Target: PIN domain-containing protein from Candidatus Uhrbacteria, sequence: MPNTSPEKKRILIDSSVIIAGLLSPSGGSAKVLNACREGGVFCYLSPAIRNEVVRNLPANQPSLKEQFERYASSCQTAEVKDEELNEFVGIVDEKDIHVIIAARNAGADVIVSLNRKHLLDNMRIRNVIHVRIITPKTLIREIAL

Starting antibody Fv, with each chain numbered sequentially from its first residue: VH: QVQLVQSGAEVKKPGSSVKVSCKASGGTSSGGLISWVRQAPGQGLEWMGWINQKFGVTNYAQKFQGRVIITADESSNTAYMELNSLKSEDTAVYYCAKLLISYVYSDGDNYIKRTFIWGQGTMVTVSS VL: DIVLTQTPLSLPVSLGDQASISCRSSQSVLDDDGDTYIHWYLQKPGQSPKLLIYKTSNRASGVPDRFSGSGSGTDFTLKISRVEAEDLGVYFCSQLTSKYQMTFGAGTKLELK

Modelled complex:
Amino acid sequence: MPNTSPEKKRILIDSSVIIAGLLSPSGGSAKVLNACREGGVFCYLSPAIRNEVVRNLPANQPSLKEQFERYASSCQTAEVKDEELNEFVGIVDEKDIHVIIAARNAGADVIVSLNRKHLLDNMRIRNVIHVRIITPKTLIREIAL
Amino acid sequence: QVQLVQSGAEVKKPGSSVKVSCKASGGTSSGGLISWVRQAPGQGLEWMGWINQKFGVTNYAQKFQGRVIITADESSNTAYMELNSLKSEDTAVYYCAKLLISYVYSDGDNYIKRTFIWGQGTMVTVSS
Amino acid sequence: DIVLTQTPLSLPVSLGDQASISCRSSQSVLDDDGDTYIHWYLQKPGQSPKLLIYKTSNRASGVPDRFSGSGSGTDFTLKISRVEAEDLGVYFCSQLTSKYQMTFGAGTKLELK
């Protein structure tokens, strides 16, 4: 594990931010993806998030999958076990539990998301987990991109 | 793999309380959501509430709010349902059920499968 | 308060028949994301209920593909393409909210003619 000063943030980026960044290369989400690629932060990707991105990319833009694979090559893997998912049933929307678990298993400082309803504005999550859930805009401000 | 075993049948007087236990064993059985559902003789199923065993968060059906208390003991992997102020219409089989989810995915598919594991049921008879 | 009305209450069949069971909700069962939260259970005599279909059309783990669910708004249907002996019992529709609150229909008994 790198030990540089000041410490780089360990971040988990959900599929909403990855897809938005691939679709809008000049936007805030894309800046976050570029920070991962350039080594400005430590970035994590789980198999579930990878599958979610690939499934939701537009079929009529096949270069986006190649761009995603380049981003993915800059990430470390965060694993999620099925039994861990059950801890959060009733607390987090079941489609998004894997994001919470991946972040925990990666030791992530933050989750970067655009999902307001199920993640960003979910007060129950704040009461039961320690990882912060923030927008790309907030991350950009915090790490002076 | 995960099994739920409930406490034995009970006979109760009106106005008393009953506490039914539901012990999970096998596999990775800690944490998760345990629901309580009852079925009066010859009748349909009626949801009472649930608990997330790890975080202690509960949700009660409106009909039972104020009469039902659902708890969990994490060290024993046991959930409890206590029903107070019993009446004859509370005579029923009481079930616990645990929701288990898993991801089954292939390239481009992020499918979530659900399995409900049910306890064997606990008959509670309320009679004077 | 959501009320689920099942029809028919009794459905006599011969093995190999197609069976169809209806469930009507007193209110729309859409969640905040527009997903429909009707589920179907089978209960055999002396046994606990078993989940067959969740979120209207998704088969639970281990459920054969002869079972299918459909519907929208307030009207939902469970179909069995070819009834087998192991399918006999009482079928319940259930509404499950995104917060896992449940309501059940009165049941439909699938039985041999």

Every structure and every binding outcome below was computed, and nothing here was measured at the bench.

## Variant 1: heavy-chain Leu100Gly + Tyr103Leu

Heavy-chain Leu100Gly + Tyr103Leu appeared to have no effect on predicted binding to the target, so the parent sequence stayed as it was. Both positions sit in CDR-H3. Residue 100 only grazed the target's Asn86, before and after. Tyr103 had packed on the target's Leu85 and His98, and its side chain had hydrogen-bonded to the backbone of the target's Glu94. Leu103 kept the His98 packing and its own backbone hydrogen bond to the target's Asp82, but lost the rest. Leucine has no hydroxyl, which probably explains the missing Glu94 bond; that loss did not show in the ranking.

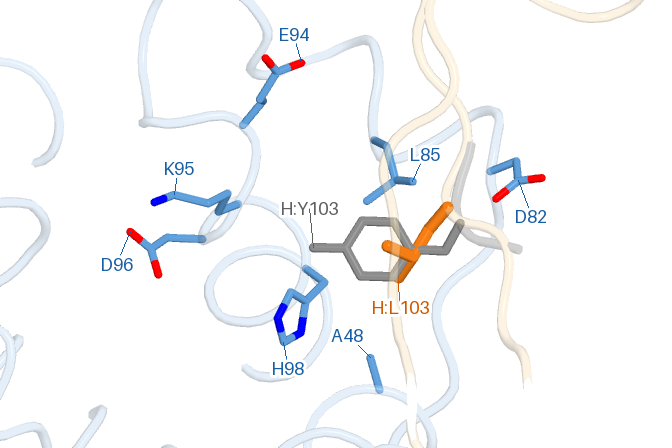
Close-up of heavy-chain Tyr103Leu with the target's Ala48, Asp82, Leu85, Glu94, Lys95, Asp96 and His98; the old side chain is gray, the new one orange and the target's residues blue. Only one of the repeated predictions is pictured each time, with dashes for its possible hydrogen bonds; the discussion ignores those that don't recur across predictions.

## Variant 2: heavy-chain Tyr103Leu + Asp109Ser + Asn110Tyr

Heavy-chain Tyr103Leu + Asp109Ser + Asn110Tyr, applied to this binder, was predicted to yield a tighter binder of the target. All three replacements were carried forward into the parent sequence. Asp109 and Asn110, also in CDR-H3, had made only glancing contact with the target. Ser109 gained a hydrogen bond to the target's Arg55. Tyr110 packed on the target's Ala48 and Glu52 and hydrogen-bonded to Glu52 and His98. Leu103 kept Leu85 but gave up His98. The likely reason is that tyrosine offers both a broad ring and a polar hydroxyl where asparagine was too small to do much, though the three replacements were not separated.

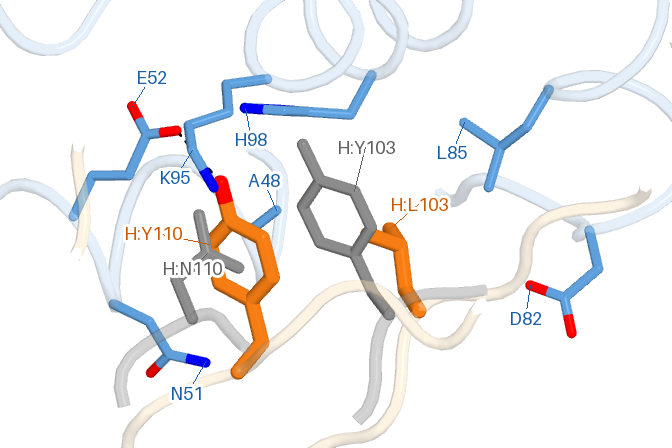
Close-up of heavy-chain Tyr103Leu and Asn110Tyr with the target's Ala48, Asn51, Glu52, Asp82, Leu85, Lys95 and His98.

## Variant 3: heavy-chain Leu100Tyr + Ile101Trp + Ser102His

Predicted affinity annotation (heavy-chain Leu100Tyr + Ile101Trp + Ser102His): a large decline from the parent sequence, which was kept. These three neighbors lie early in CDR-H3. Trp101 actually held every contact of Ile101, on the target's Leu85, Asn86, Val89 and Glu94, and added Ile97. Tyr100 and His102, however, lost their firm packing on Asn86 and Asp82. Farther along the loop, heavy-chain Tyr110 let go of the target's Glu52. Three bulky side chains in a row may have pushed the loop out of place, but the blame can't be divided among them.

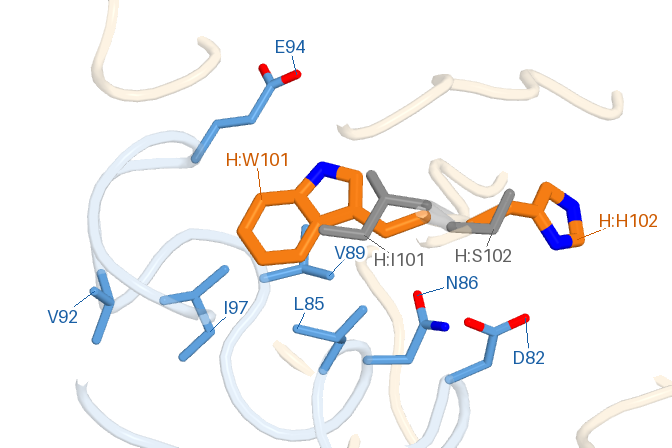
Close-up of heavy-chain Ile101Trp and Ser102His with the target's Asp82, Leu85, Asn86, Val89, Val92, Glu94 and Ile97.

## Variant 4: heavy-chain Leu33Tyr + Leu103Tyr + Ile112Leu

Heavy-chain Leu33Tyr + Leu103Tyr + Ile112Leu appeared to impair predicted binding to the target, and the parent sequence was retained. Tyr33, in CDR-H1, still packed on the target's Val89. Tyr103 regained His98 and also reached Ala48, so that position gained contacts. Leu112, late in CDR-H3, kept the target's Glu94 but lost Lys95. Heavy-chain Tyr110 again lost its contacts with Glu52. That last loss is a plausible contributor, since a polar hydroxyl suits an acidic neighbor, but no single replacement was isolated.

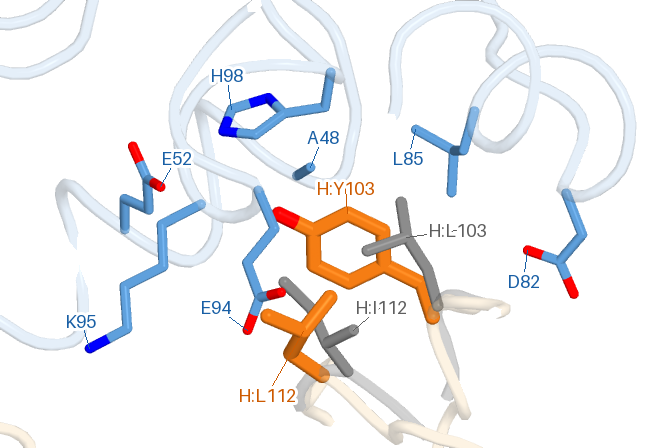
Close-up of heavy-chain Leu103Tyr and Ile112Leu with the target's Ala48, Glu52, Asp82, Leu85, Glu94, Lys95 and His98.

## Variant 5: heavy-chain Ile101Leu + Ser102Lys, light-chain Asp31Glu

Heavy-chain Ile101Leu + Ser102Lys plus light-chain Asp31Glu, applied to this binder, was predicted to yield a looser binder of the target. The parent sequence stood. Leu101 reproduced all of Ile101's contacts, and Lys102 still packed on the target's Asp82. The light chain changed more: Asp31, in CDR-L1, had formed a salt bridge with the target's Lys95, and Glu31 made no steady contact. Glutamate carries the same charge on a longer side chain, so length may have mattered there. Heavy-chain Leu100 and Leu103 also lost packing, on Asn86 and Leu85, so the cause remains open.

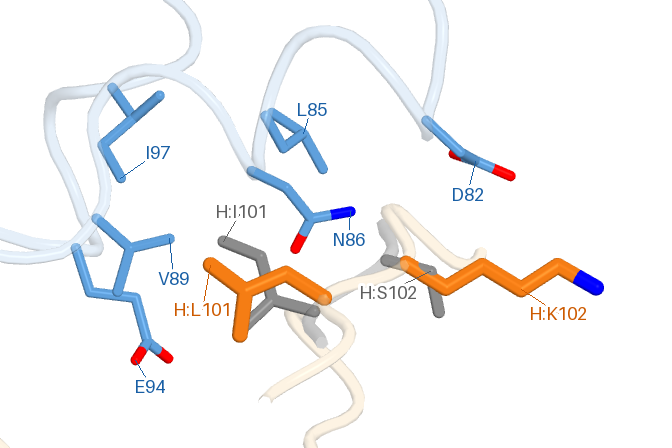
Close-up of heavy-chain Ile101Leu and Ser102Lys with the target's Asp82, Leu85, Asn86, Val89, Glu94 and Ile97.

## Variant 6: heavy-chain Trp50Thr + Ile112Leu

Predicted affinity annotation (heavy-chain Trp50Thr + Ile112Leu): a decline from the parent sequence, which went forward unchanged. Trp50, in CDR-H2, had packed on the target's Gly90; Thr50 had no steady contact at all. Leu112 held on to both Glu94 and Lys95, just as Ile112 had. The smaller threonine probably left a gap where the indole ring had been, although heavy-chain Ile101 and Leu103 also each dropped a contact, with Glu94 and Leu85.

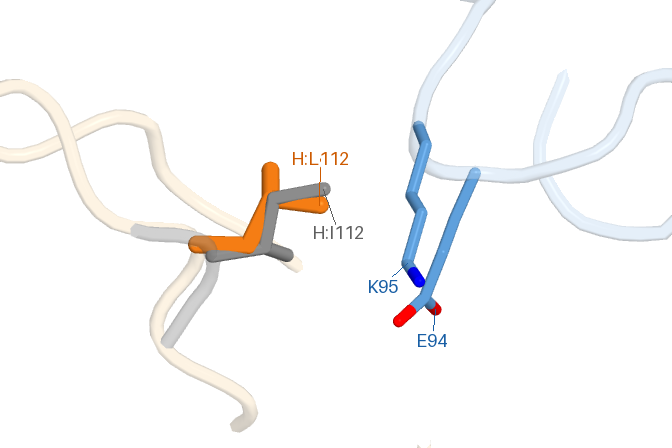
Close-up of heavy-chain Ile112Leu with the target's Glu94 and Lys95.

## Variant 7: heavy-chain Gly108Asp + Arg114Tyr

Heavy-chain Gly108Asp + Arg114Tyr appeared to improve predicted binding to the target, and both replacements joined the parent sequence. Gly108, in CDR-H3, had barely met the target's Asn51. Asp108 packed on Val54 and formed a salt bridge with Lys65. At the far end of the loop, Arg114 had formed a salt bridge with the target's Glu94; Tyr114 swapped that for a hydrogen bond plus packing on the same residue. Light-chain Asp32 and Asp35 also picked up salt bridges, with Lys117 and Lys95. New charge pairing is a reasonable explanation, but the two replacements were not tested apart.

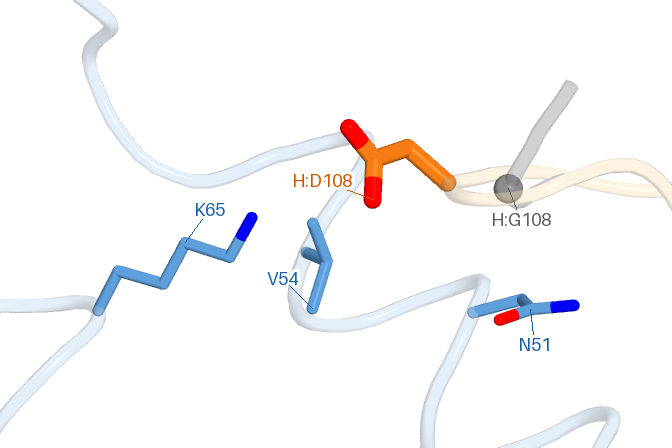
Close-up of heavy-chain Gly108Asp with the target's Asn51, Val54 and Lys65.

## Variant 8: heavy-chain Phe55Tyr + Asp108Tyr

Heavy-chain Phe55Tyr + Asp108Tyr, applied to this binder, was predicted to yield a binder equivalent to the parent sequence, which was not altered. Phe55, in CDR-H2, had packed on the target's Glu87, Phe88 and Val128. Tyr55 did the same and added Ile91. Tyr108 lost the salt bridge with Lys65 but still packed on both Val54 and Lys65. Keeping an aromatic ring at 55 probably preserved that patch, and packing at 108 may have made up for the lost charge pair.

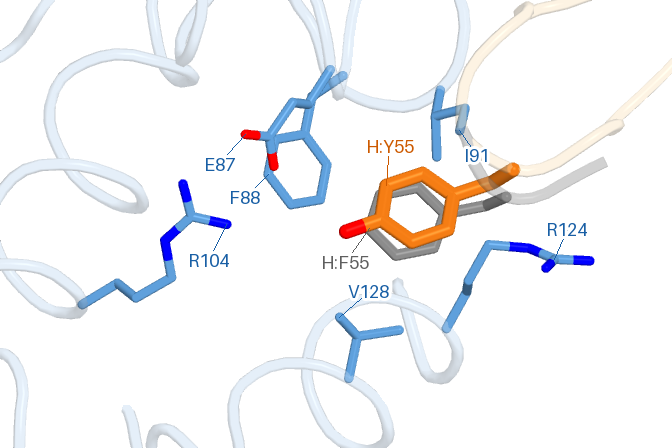
Close-up of heavy-chain Phe55Tyr with the target's Glu87, Phe88, Ile91, Arg104, Arg124 and Val128.

## Variant 9: heavy-chain Asn52Arg + Phe55Val + Tyr114Gln

Predicted affinity annotation (heavy-chain Asn52Arg + Phe55Val + Tyr114Gln): a large decline from the parent sequence, which was retained. Asn52, in CDR-H2, had used its side chain to hydrogen-bond to the backbone of the target's Glu87 and Val89. Arg52 bonded to the backbone of Gly90 instead and sat close to the target's Arg124, a like charge. Val55 lost all steady contact, while Gln114 matched Tyr114's contacts with Glu94. The shorter, non-aromatic valine likely couldn't fill the space phenylalanine had occupied; how much each replacement cost is unknown.

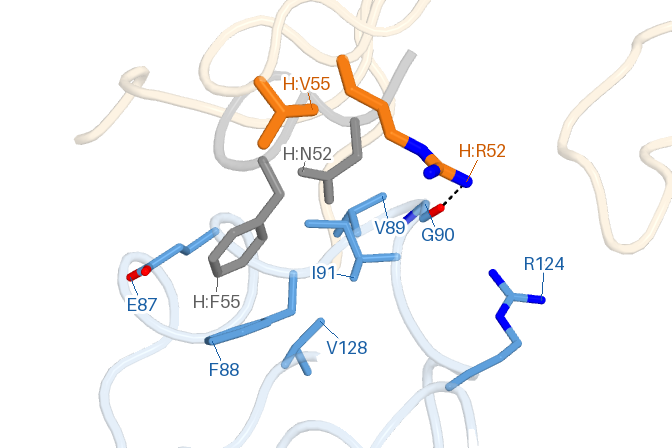
Close-up of heavy-chain Asn52Arg and Phe55Val with the target's Glu87, Phe88, Val89, Gly90, Ile91, Arg124 and Val128.

## Variant 10: heavy-chain Ser109Asn + Tyr110Arg + Tyr114Gly

Heavy-chain Ser109Asn + Tyr110Arg + Tyr114Gly appeared to impair predicted binding to the target severely, so none of it was kept. Asn109 preserved the hydrogen bond to the target's Arg55 but not the backbone one to Asn51. Arg110 retained only the packing on Ala48, losing Glu52, His98 and Arg55. Gly114 had no steady contact with Glu94. With no side chain, glycine could offer Glu94 neither a ring nor a polar group, which probably hurt alongside the losses at 110.

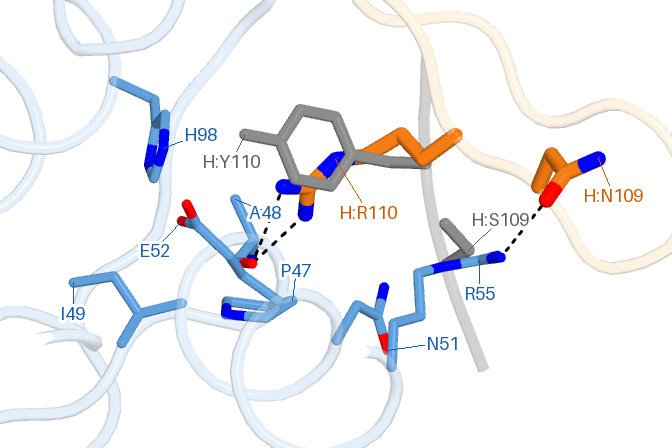
Close-up of heavy-chain Tyr110Arg and Ser109Asn with the target's Pro47, Ala48, Ile49, Asn51, Glu52, Arg55 and His98.

## Variant 11: heavy-chain Ser102Asn + Tyr110Ser, light-chain Asp35Tyr

Heavy-chain Ser102Asn + Tyr110Ser plus light-chain Asp35Tyr, applied to this binder, was predicted to yield a looser binder of the target, and the parent sequence remained in place. Asn102 still packed on the target's Asp82. Ser110 was left with only faint contact near Ala48, Asn51 and Arg55. Tyr35, in CDR-L1, lost Asp35's salt bridge with the target's Lys95, and light-chain Asp31 lost its own bridge to the same lysine. Serine is probably too small to replace tyrosine at 110, though the light-chain losses may have counted too.

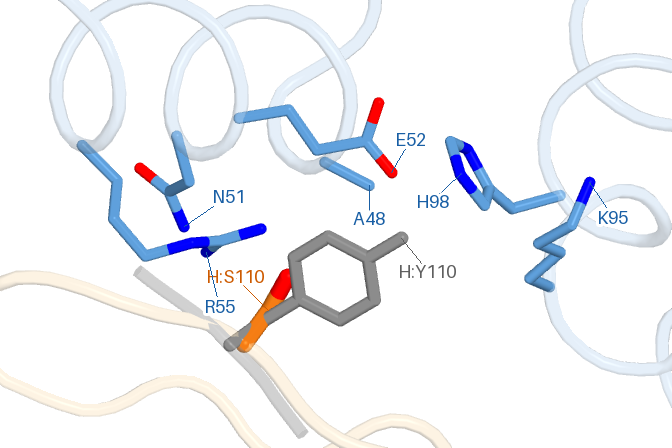
Close-up of heavy-chain Tyr110Ser with the target's Ala48, Asn51, Glu52, Arg55, Lys95 and His98.

## Variant 12: heavy-chain Ser102Gly + Asp108Tyr, light-chain Leu96Gly

Predicted affinity annotation (heavy-chain Ser102Gly + Asp108Tyr, light-chain Leu96Gly): no departure from the parent sequence, which was carried on as before. Gly102 reduced the packing on the target's Asp82 to a light touch. Tyr108 kept Val54 but lost the salt bridge with Lys65. Light-chain residue 96, in CDR-L3, had no steady contact either way. Light-chain Tyr37 and Lys99 gained polar contacts with Glu94 and Asp93, which may have offset the losses.

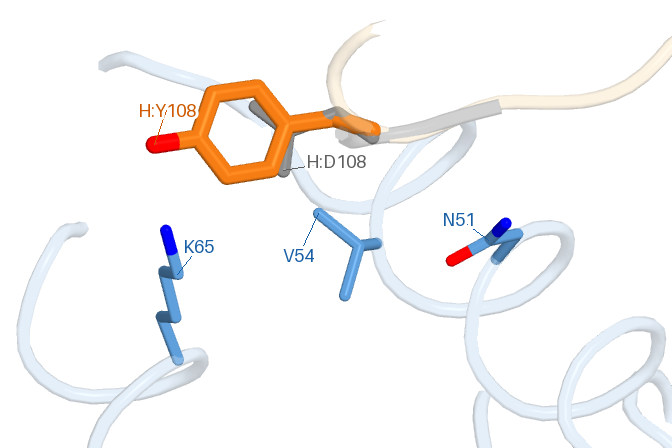
Close-up of heavy-chain Asp108Tyr with the target's Asn51, Val54 and Lys65.

## Variant 13: heavy-chain Ile101Met, light-chain Asp31Trp

Heavy-chain Ile101Met plus light-chain Asp31Trp appeared to impair predicted binding to the target, leaving the parent sequence in force. Met101 kept its backbone hydrogen bond to the target's Asn86 and its packing on Val89, and swapped Leu85 for Glu94. Trp31 only brushed Glu94, and the salt bridge between Asp31 and the target's Lys95 was gone. An uncharged tryptophan cannot pair with a lysine as aspartate does, a likely part of the cost.

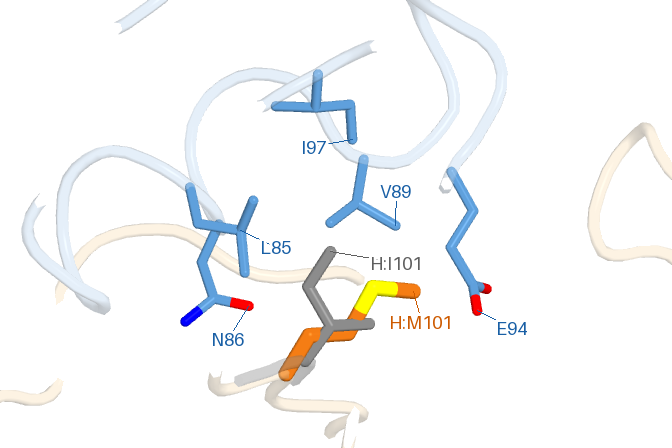
Close-up of heavy-chain Ile101Met with the target's Leu85, Asn86, Val89, Glu94 and Ile97.

## Variant 14: heavy-chain Tyr110Ser + Ile112Arg

Heavy-chain Tyr110Ser + Ile112Arg, applied to this binder, was predicted to yield a much looser binder of the target. The parent sequence was kept. Ser110 had no steady contact, so everything Tyr110 had reached, from Ala48 and Glu52 to Arg55 and His98, was lost. Arg112 still packed on the target's Glu94 and Lys95 and added hydrogen bonds to their backbones. Losing the large tyrosine side chain is the likelier problem, but placing a positive charge beside Lys95 may also have hurt.

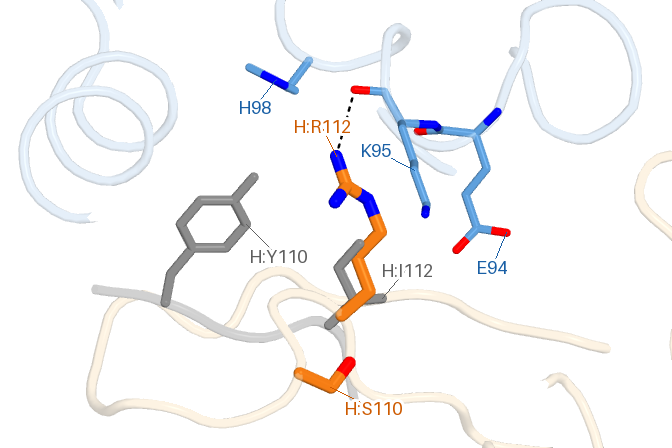
Close-up of heavy-chain Tyr110Ser and Ile112Arg with the target's Glu94, Lys95 and His98, the old binder laid onto the new pose.

## Variant 15: heavy-chain Leu103Tyr, light-chain Asp32His

Predicted affinity annotation (heavy-chain Leu103Tyr, light-chain Asp32His): a decline from the parent sequence, which again stood. Tyr103 gained on paper, adding the target's Ala48, His98 and the backbone of Glu94 to what Leu103 had. His32, in CDR-L1, barely met the target's Lys117, where Asp32 had packed and formed a salt bridge. Losing that negative charge opposite a lysine fits the decline; the extra contacts at 103 evidently did not make up for it.

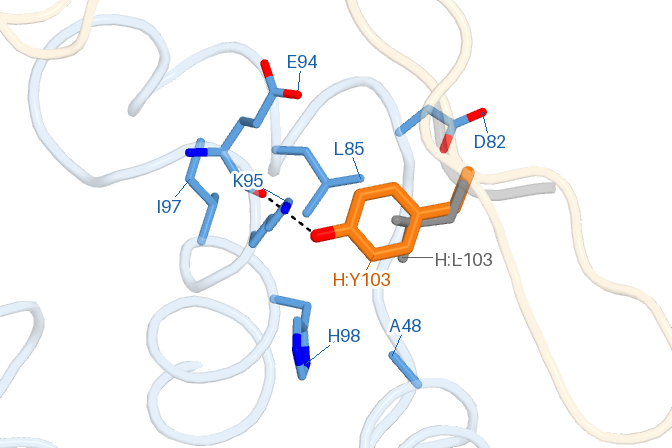
Close-up of heavy-chain Leu103Tyr with the target's Ala48, Asp82, Leu85, Glu94, Lys95, Ile97 and His98.

## Variant 16: heavy-chain Asp108Glu, light-chain Tyr100Arg

Heavy-chain Asp108Glu plus light-chain Tyr100Arg appeared to have no effect on predicted binding to the target, and the parent sequence did not change. Glu108 kept both the packing on the target's Val54 and the salt bridge with Lys65, as expected from its matching charge. In CDR-L3, Tyr100 had packed on the target's Arg124. Arg100 sat near that like charge but hydrogen-bonded to the backbone of Gly90.

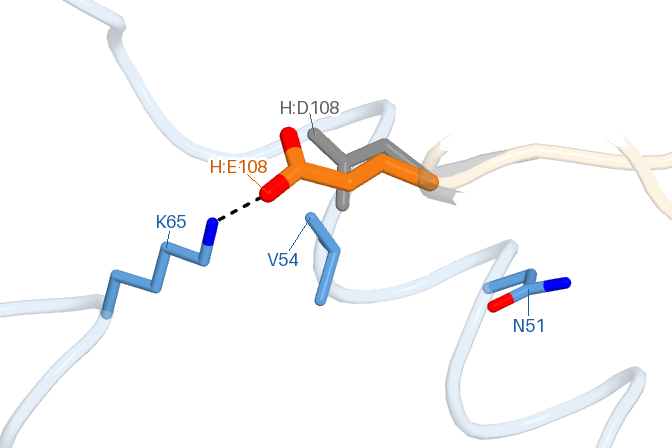
Close-up of heavy-chain Asp108Glu with the target's Asn51, Val54 and Lys65.

## Variant 17: light-chain Asp35Arg + Tyr37Asp

Light-chain Asp35Arg + Tyr37Asp, applied to this binder, was predicted to yield a binder equivalent to the parent sequence, so neither replacement was adopted. Arg35 lost the salt bridge with the target's Lys95 and left two positive charges close together. Asp37 lost Tyr37's packing on Glu94. Light-chain Tyr100 gained contacts with Val89 and Glu94, which may have compensated.

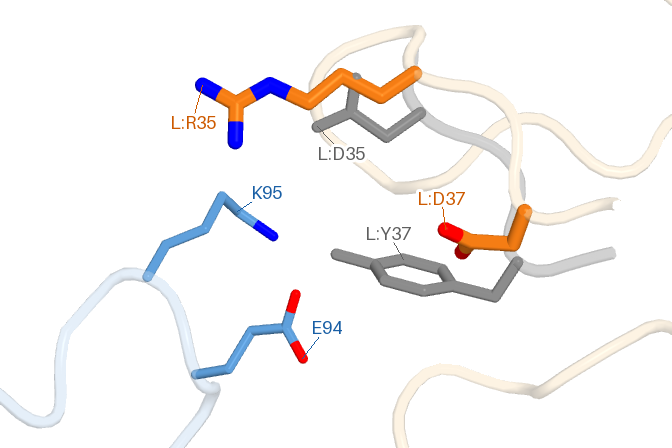
Close-up of light-chain Asp35Arg and Tyr37Asp with the target's Glu94 and Lys95.

## Where the sequence ended up

The overall best was the parent sequence set at Variant 7, carrying heavy-chain Tyr103Leu, Gly108Asp, Asp109Ser, Asn110Tyr and Arg114Tyr. It was predicted to bind far better than the starting antibody.

Final sequence: VH: QVQLVQSGAEVKKPGSSVKVSCKASGGTSSGGLISWVRQAPGQGLEWMGWINQKFGVTNYAQKFQGRVIITADESSNTAYMELNSLKSEDTAVYYCAKLLISLVYSDDSYYIKYTFIWGQGTMVTVSS VL: DIVLTQTPLSLPVSLGDQASISCRSSQSVLDDDGDTYIHWYLQKPGQSPKLLIYKTSNRASGVPDRFSGSGSGTDFTLKISRVEAEDLGVYFCSQLTSKYQMTFGAGTKLELK

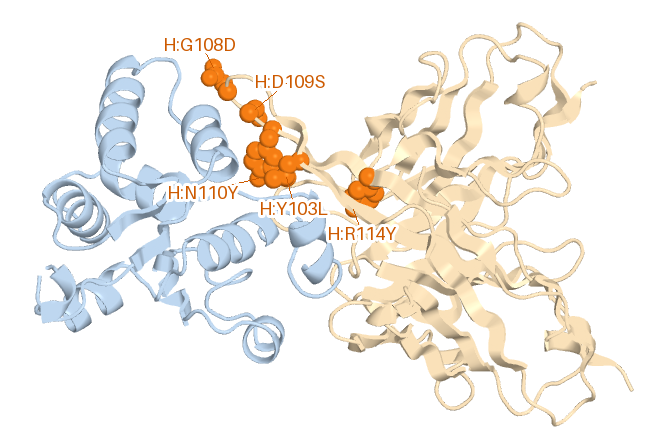
The whole final complex, with the target in pale blue, the binder in pale orange and the side chains that differ from the start shown as orange spheres.

## What this target wants from a binder

The predictions favor a heavy-chain-led interface, centered on CDR-H3. Heavy-chain position 110 gave the most consistent signal: tyrosine arrived with an improvement, and every set that replaced it with serine or arginine declined. It needs a large side chain with a polar end, facing the target's Ala48, Glu52 and His98.

Position 114 sits by the target's Glu94 and did best as tyrosine. Position 101 favors isoleucine, since sets with tryptophan, leucine or methionine all fell, even where contacts survived. Leucine at 103 looks at least as good as tyrosine despite touching less. At 108, aspartate, glutamate and tyrosine ranked alike, so a salt bridge with Lys65 seems optional. At 102, small is safe: glycine was tolerated.

In CDR-H2, keep Trp50 and an aromatic residue at 55. On the light chain, aspartates at 31 and 32 suit the target's Lys95 and Lys117, while 35 looks more forgiving.

Avoid shrinking the large side chains at heavy-chain 50, 55 and 110, crowding 100 to 102 with bulk, and giving up the negative charges at light-chain 31 and 32. Most of these replacements were tested in groups, so treat each lesson as a lean, not a rule.